Substitutions in a minibinder against NirD

The binder covered a surface of NirD, the small subunit of a Bacillaceae nitrite reductase, where strands, loops and a short helical stretch displayed nonpolar side chains flanked by acidic ones. The binder was a helical protein of 83 residues. All structures and outcomes here were computed, with each substitution judged from a predicted complex and nothing measured.

Target: MKQTIDSQLTKLSSLEELPVQVGKNIVVGDHDLAVFRLQNGQVKAVENKCPHKQGPLAEGMISGEYVFCPLHDWKIDLTTGDVQKPDDGCVRAYPVKVIDGEVYIEL

Starting binder: NEYKELLKAGRKIMRSSKSSEEFAERFIKEIKKSEAYKEIEKEAKKEMAKFLKEQGEEFKLSAKYLFAHYLFRAVRRLSALYQ

Predicted starting complex, target first:
């Protein structure tokens, strides 16, 4: 009950619409998202704008559970949103749920 | 300008590809048609070499995908210069 009232699941897309190992930019309300369907079957969602110079992370190179920002190769952990050393910063990571082939995030 | 059009094409190919392999094949084929390919390739190879040097020997990724990524990055950078 309490968690149902406080949580809000927002549909992003179907799983079939997400290409494997290619990021997709999805805008929901005021949220500019980069969504990634990884080779390992996981789906990750982070803010699309790199904290450095606002590079579009959805266009970045995917390696494992990381994305490299296309502007300056800042490496970002897709689970935590943390920028990896030697750089610094973070983006918001949005928890993702896949239910019956549909992809949802918690805003 | 031609870089801006290539950037649009690269984004379209990315959105319509089902995988990173398909993106890489399609984008490399598209960009090789361009009269600007030689300049784009030069920029891409320079930045790719720098990246690989910084990552060390343990970095593994498909060579074709890596090259496609750096071609796309070079187009992005060259497009910005023409603003």
């Amino acid at each position: 009950m309490k968690q149902t009232i406080d949580s809000q699941l927002t549909k992003l897309s179907s799983l079939e619409e997400l290409p494997v190992q290619v990021g997709k930019n999805i805008v929901v309300g005021d949220h500019d998202l980069a969504v990634f369907r990884l080779q390992n079957g996981q789906v990750k969602a982070v803010e699309n704008k790199c904290p450095h110079k606002q590079g579009p992370l959805a266009e970045g190179m995917i390696s494992g559970e990381y994305v490299f920002c296309p502007l300056h190769d800042w490496k970002i952990d897709l689970t935590t949103g943390d920028v990896q050393k030697p750089d610094d910063g973070c983006v918001r990571a949005y928890p993702v749920k896949v239910i019956d082939g549909e992809v949802y995030i918690e805003l | 300008n031609e870089y801006k059009e290539l950037l649009k094409a690269g984004r379209k190919i990315m959105r319509s590809s089902k995988s990173s392999e398909e993106f890489a094949e399609r984008f490399i084929k598209e960009i090789k048609k361009s009269e600007a390919y030689k300049e784009i390739e030069k920029e891409a190879k320079k930045e790719m070499a720098k990246f690989l040097k910084e990552q060390g020997e343990e970095f593994k990724l498909s060579a074709k995908y890596l090259f496609a990524h750096y071609l796309f990055r070079a187009v992005r950078r060259l497009s910005a210069l023409y603003q």

At the start, binder residues F51, L61, Y65, L66 and H69 gathered around the target's strand residue M61, while binder F51 and F59 lay against target F68. Binder R11 and R76 formed salt bridges with target E59, and binder R73 formed one with target D73. At one edge, the backbones of binder K18 and S20 hydrogen-bonded to target V20. Each step altered the template, meaning the best design so far.

The first step was F51->H, in helix 3. By the model's reckoning, this variant was a weaker binder than the template. Phenylalanine had touched target M61, F68 and D73. Histidine kept the latter two and hydrogen-bonded to D73, but lost M61. Binder Y65 gained a hydrogen bond to the target's Q21 backbone, while binder K18 and H69 let go of target V20 and G60. The polar ring was probably a poorer partner for this largely nonpolar patch.

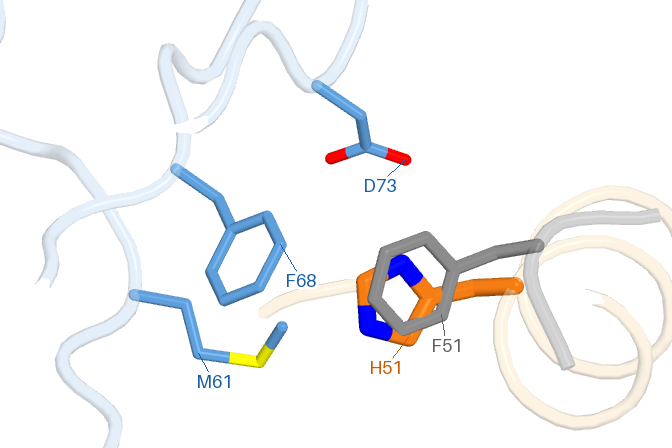
F51->H beside target M61, F68 and D73, with the old side chain gray, the new one orange and target residues blue. Dashes in these pictures mark polar contacts in a single prediction; the text goes by what most predictions agree on, which may be fewer bonds.

The E54->K variant, also in helix 3, was expected to bind more tightly than the template. Neither side chain made a lasting contact with the target, so contacts did not explain the gain, though a more positive binder may have suited the acidic surface. K54 entered the template.

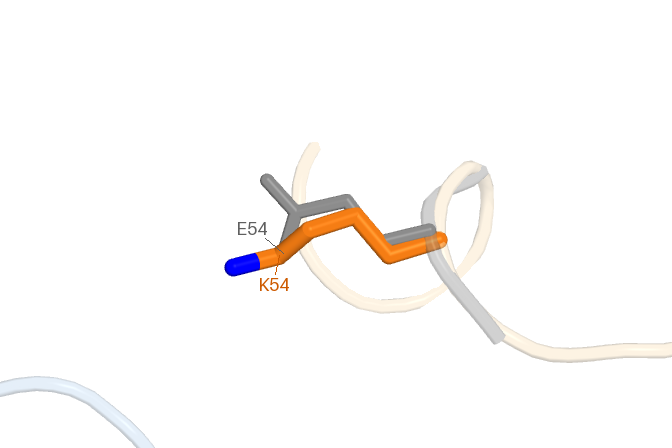
E54->K, with no target residue near enough to be drawn.

What S20->T produced, in helix 2, was weaker predicted binding. Threonine still rested on target Q21, but the backbone hydrogen bonds from binder positions 18 and 20 to target V20 disappeared. Branching so near the backbone may have disturbed the fit of this edge.

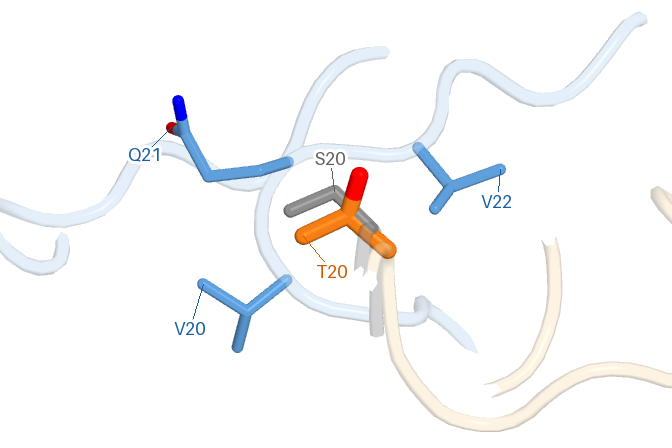
S20->T beside target V20, Q21 and V22.

Once F51->R was made, the modelled grip was far looser than the template's. Arginine retained target F68 and D73 and formed a salt bridge with the latter, but lost M61, and binder H69 came off target G60. As with histidine, a polar interaction apparently could not replace nonpolar packing.

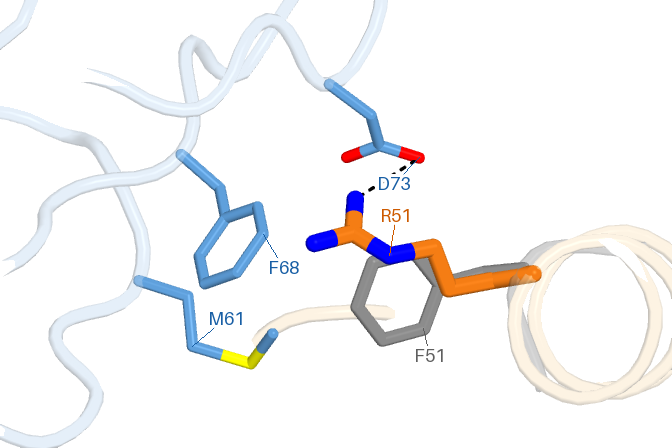
F51->R beside target M61, F68 and D73.

The model rated S20->L about as good a binder as the template. Leucine, which branches farther out than threonine, preserved the backbone bond to target V20 and touched V22 as well as Q21. Binder Q55 reached target F68, but binder L61 lost target S63, and binder Y65 lost target M61 and I62. Gains and losses may have cancelled, and serine stayed.

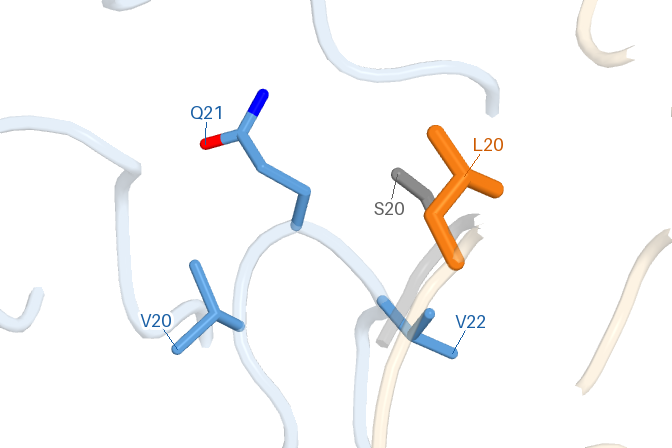
S20->L beside target V20, Q21 and V22.

The H69->R variant, in helix 4, was predicted to bind less tightly than the template. Histidine had lain against target G60 and M61. Arginine kept M61 and hydrogen-bonded to the backbone of target E59 and G60. Binder Q55 gained target F68, while binder R76 lost target P70. The new bonds perhaps failed to repay the cost of confining a long, charged side chain.

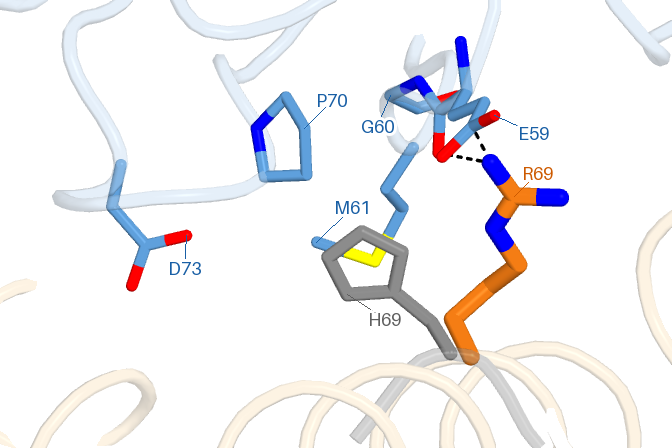
H69->R among target E59, G60, M61, P70 and D73.

H69->F left computed binding essentially unaltered. Phenylalanine covered target G60 and M61 just as histidine had, suggesting that histidine's ring nitrogens were dispensable. The template kept H69.

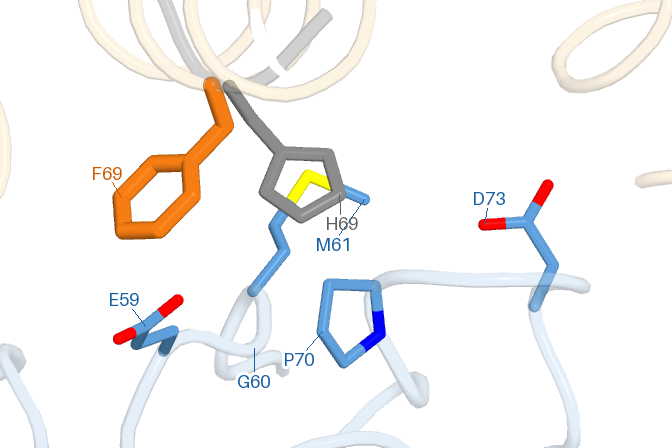
H69->F among target E59, G60, M61, P70 and D73.

With F51->K in place, the binder was predicted to hold the target far more loosely than the template did. Lysine made a salt bridge with target D73 but abandoned both M61 and F68, and binder H69 again lost target G60. Histidine, arginine and lysine had each traded M61 for a polar bond to D73, which pointed to a need for nonpolar bulk here.

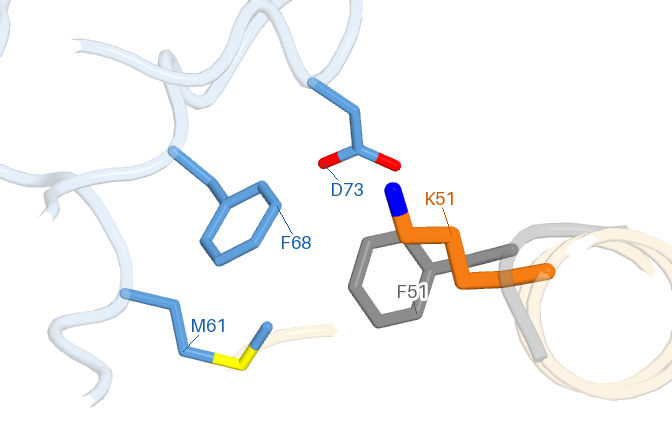
F51->K beside target M61, F68 and D73.

By the model's estimate, F72->I in helix 4 bound about as well as the template. Phenylalanine had leaned on target E59, whereas isoleucine found no stable contact. Binder M14 also lost target V22, and binder R76 lost target P70. These contacts seemed to contribute little, but with no gain, F72 remained.

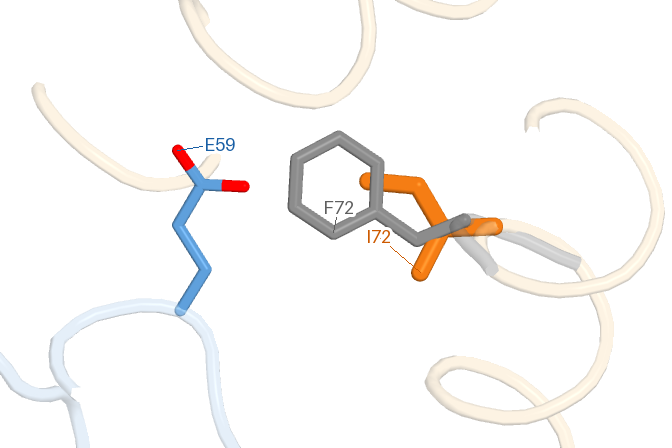
F72->I beside target E59.

The F59->M variant, in the loop before helix 4, was expected to bind roughly as well as the template. Methionine maintained the contact with target F68 and added S63. Binder Q55 reached target F68, while binder H69 lost target G60 and binder R73 lost its hydrogen bond to the target's L71 backbone. A flexible nonpolar chain could apparently stand in for the ring, though it was not adopted.

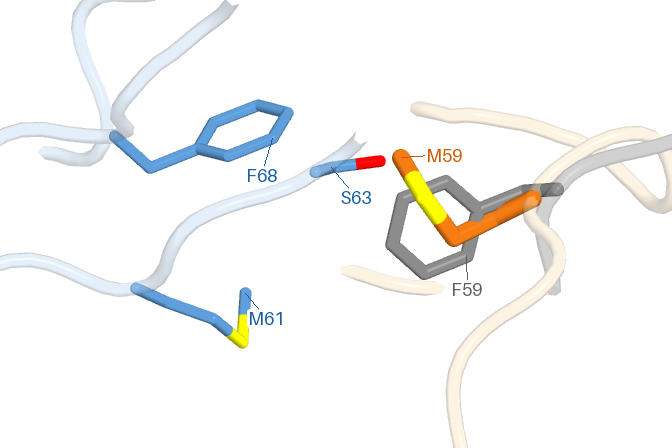
F59->M beside target M61, S63 and F68.

What H69->I produced was much the same predicted binding. Isoleucine held target M61 without G60, and binder R73 exchanged its bond to target L71 for packing against P70. A ring thus seemed unnecessary at position 69, although the template was left unchanged.

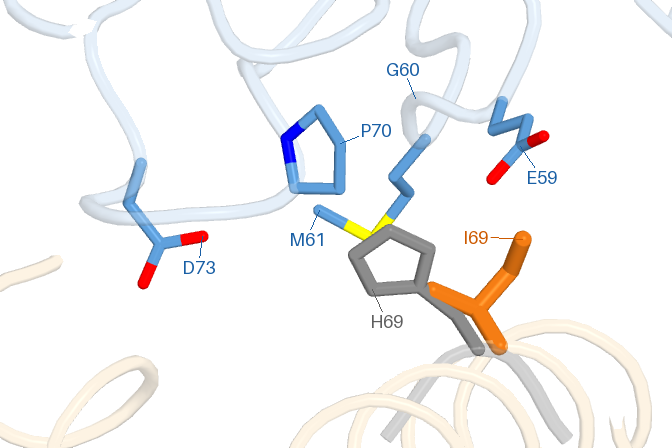
H69->I among target E59, G60, M61, P70 and D73.

Once R11->E was made in helix 1, the computed grip was looser than the template's. Arginine had lain along target E59 and formed a salt bridge with it. Glutamate instead placed one negative charge near another, and the switch from attraction to repulsion was the likely cause.

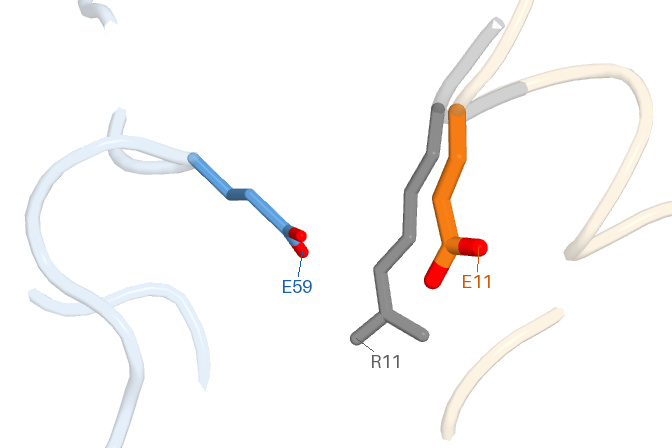
R11->E beside target E59.

In the model's view, K18->W, in the loop after helix 1, was on a par with the template. The backbone bond to target V20 gave way to tryptophan packing on target E17 and P19, and binder F72 lost target E59. The new surface may only have offset those losses, and lysine was retained.

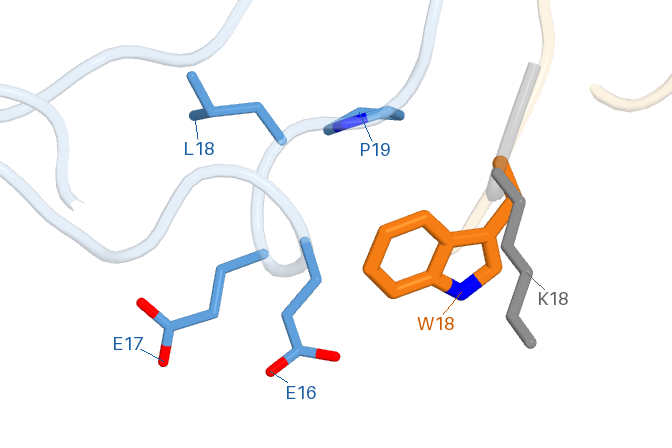
K18->W beside target E16, E17, L18 and P19.

The F23->W variant, in helix 2, was predicted to bind more tightly than the template. Phenylalanine had only grazed target V22, and tryptophan made no persistent target contact. Binder K18 lost its bond to target V20, and binder R73 shifted from target L71 to P70. These changes offered no clear explanation, though the larger ring may have altered the binder's own packing. W23 joined K54 in the template.

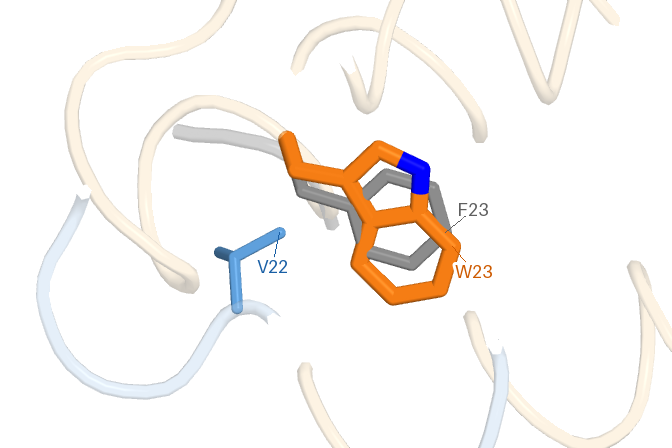
F23->W near target V22.

H69->L yielded weaker modelled binding than this new template. Leucine kept target M61 but lost G60, binder Y70 came off target M61, and binder K18 regained its bond to target V20. Isoleucine had lost G60 harmlessly, so that loss alone was an unlikely cause. Side-chain shape or the changed template might have made the difference.

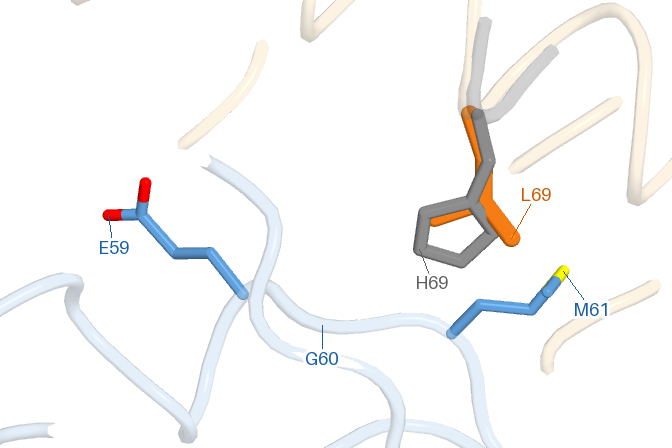
H69->L beside target E59, G60 and M61.

After R73->N in helix 4, the binder was expected to grip more tightly than the template. Asparagine stayed against target P70 but gave up the salt bridge with target D73. Binder R76 gained target L71, and binder S20 lost its backbone bond to target V20. The shorter side chain may have let helix 4 settle against the target's loop. N73 was carried forward.

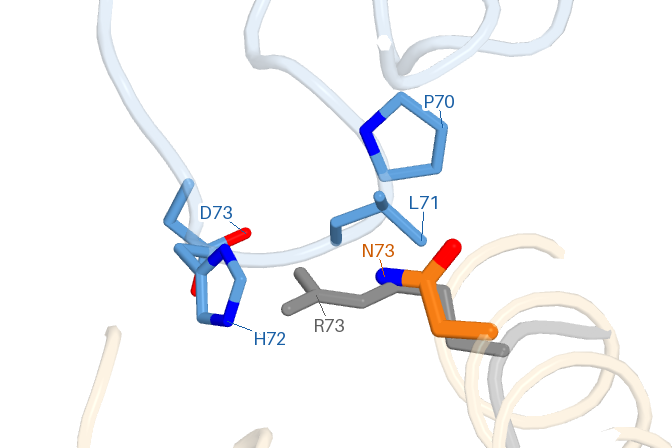
R73->N beside target P70, L71, H72 and D73.

The best design overall was F23->W/E54->K/R73->N. Its interface was modelled with confidence, and its predicted binding was far stronger than that of the starting design.

Final binder: NEYKELLKAGRKIMRSSKSSEEWAERFIKEIKKSEAYKEIEKEAKKEMAKFLKKQGEEFKLSAKYLFAHYLFNAVRRLSALYQ

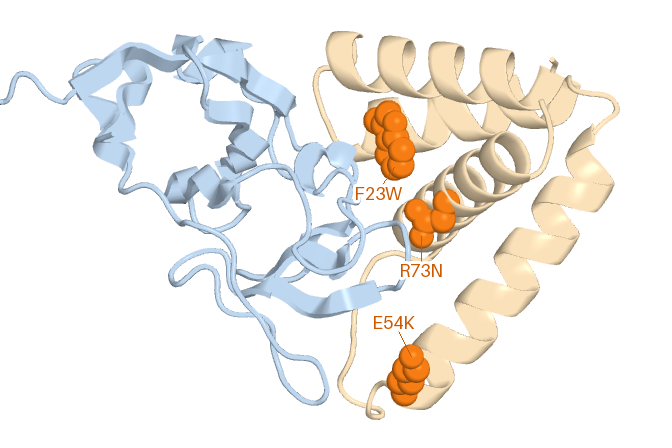
The whole final complex, with the target pale blue, the binder pale orange and the side chains that differ from the start as orange spheres.

The predictions favored nonpolar cover over target M61 and F68, above all from binder F51, where polar and especially charged replacements fared poorly. Binder L61, Y65, L66 and Y70 also surrounded M61, but were never varied. Binder position 59 accepted phenylalanine or methionine, and position 69 accepted histidine, phenylalanine or isoleucine, with arginine and leucine disfavored. Opposite target E59, the model preferred a positive side chain to an acidic one at binder position 11, alongside the untested R76.

Salt bridges to target D73 brought no predicted advantage, and the small, neutral asparagine was preferred at binder position 73. At the edge, the backbone bonds to target V20 appeared expendable and binder positions 18 and 72 tolerated change, while position 20 accepted serine or leucine but not threonine. The predictions also favored binder W23 and K54, although neither held a lasting contact with the target.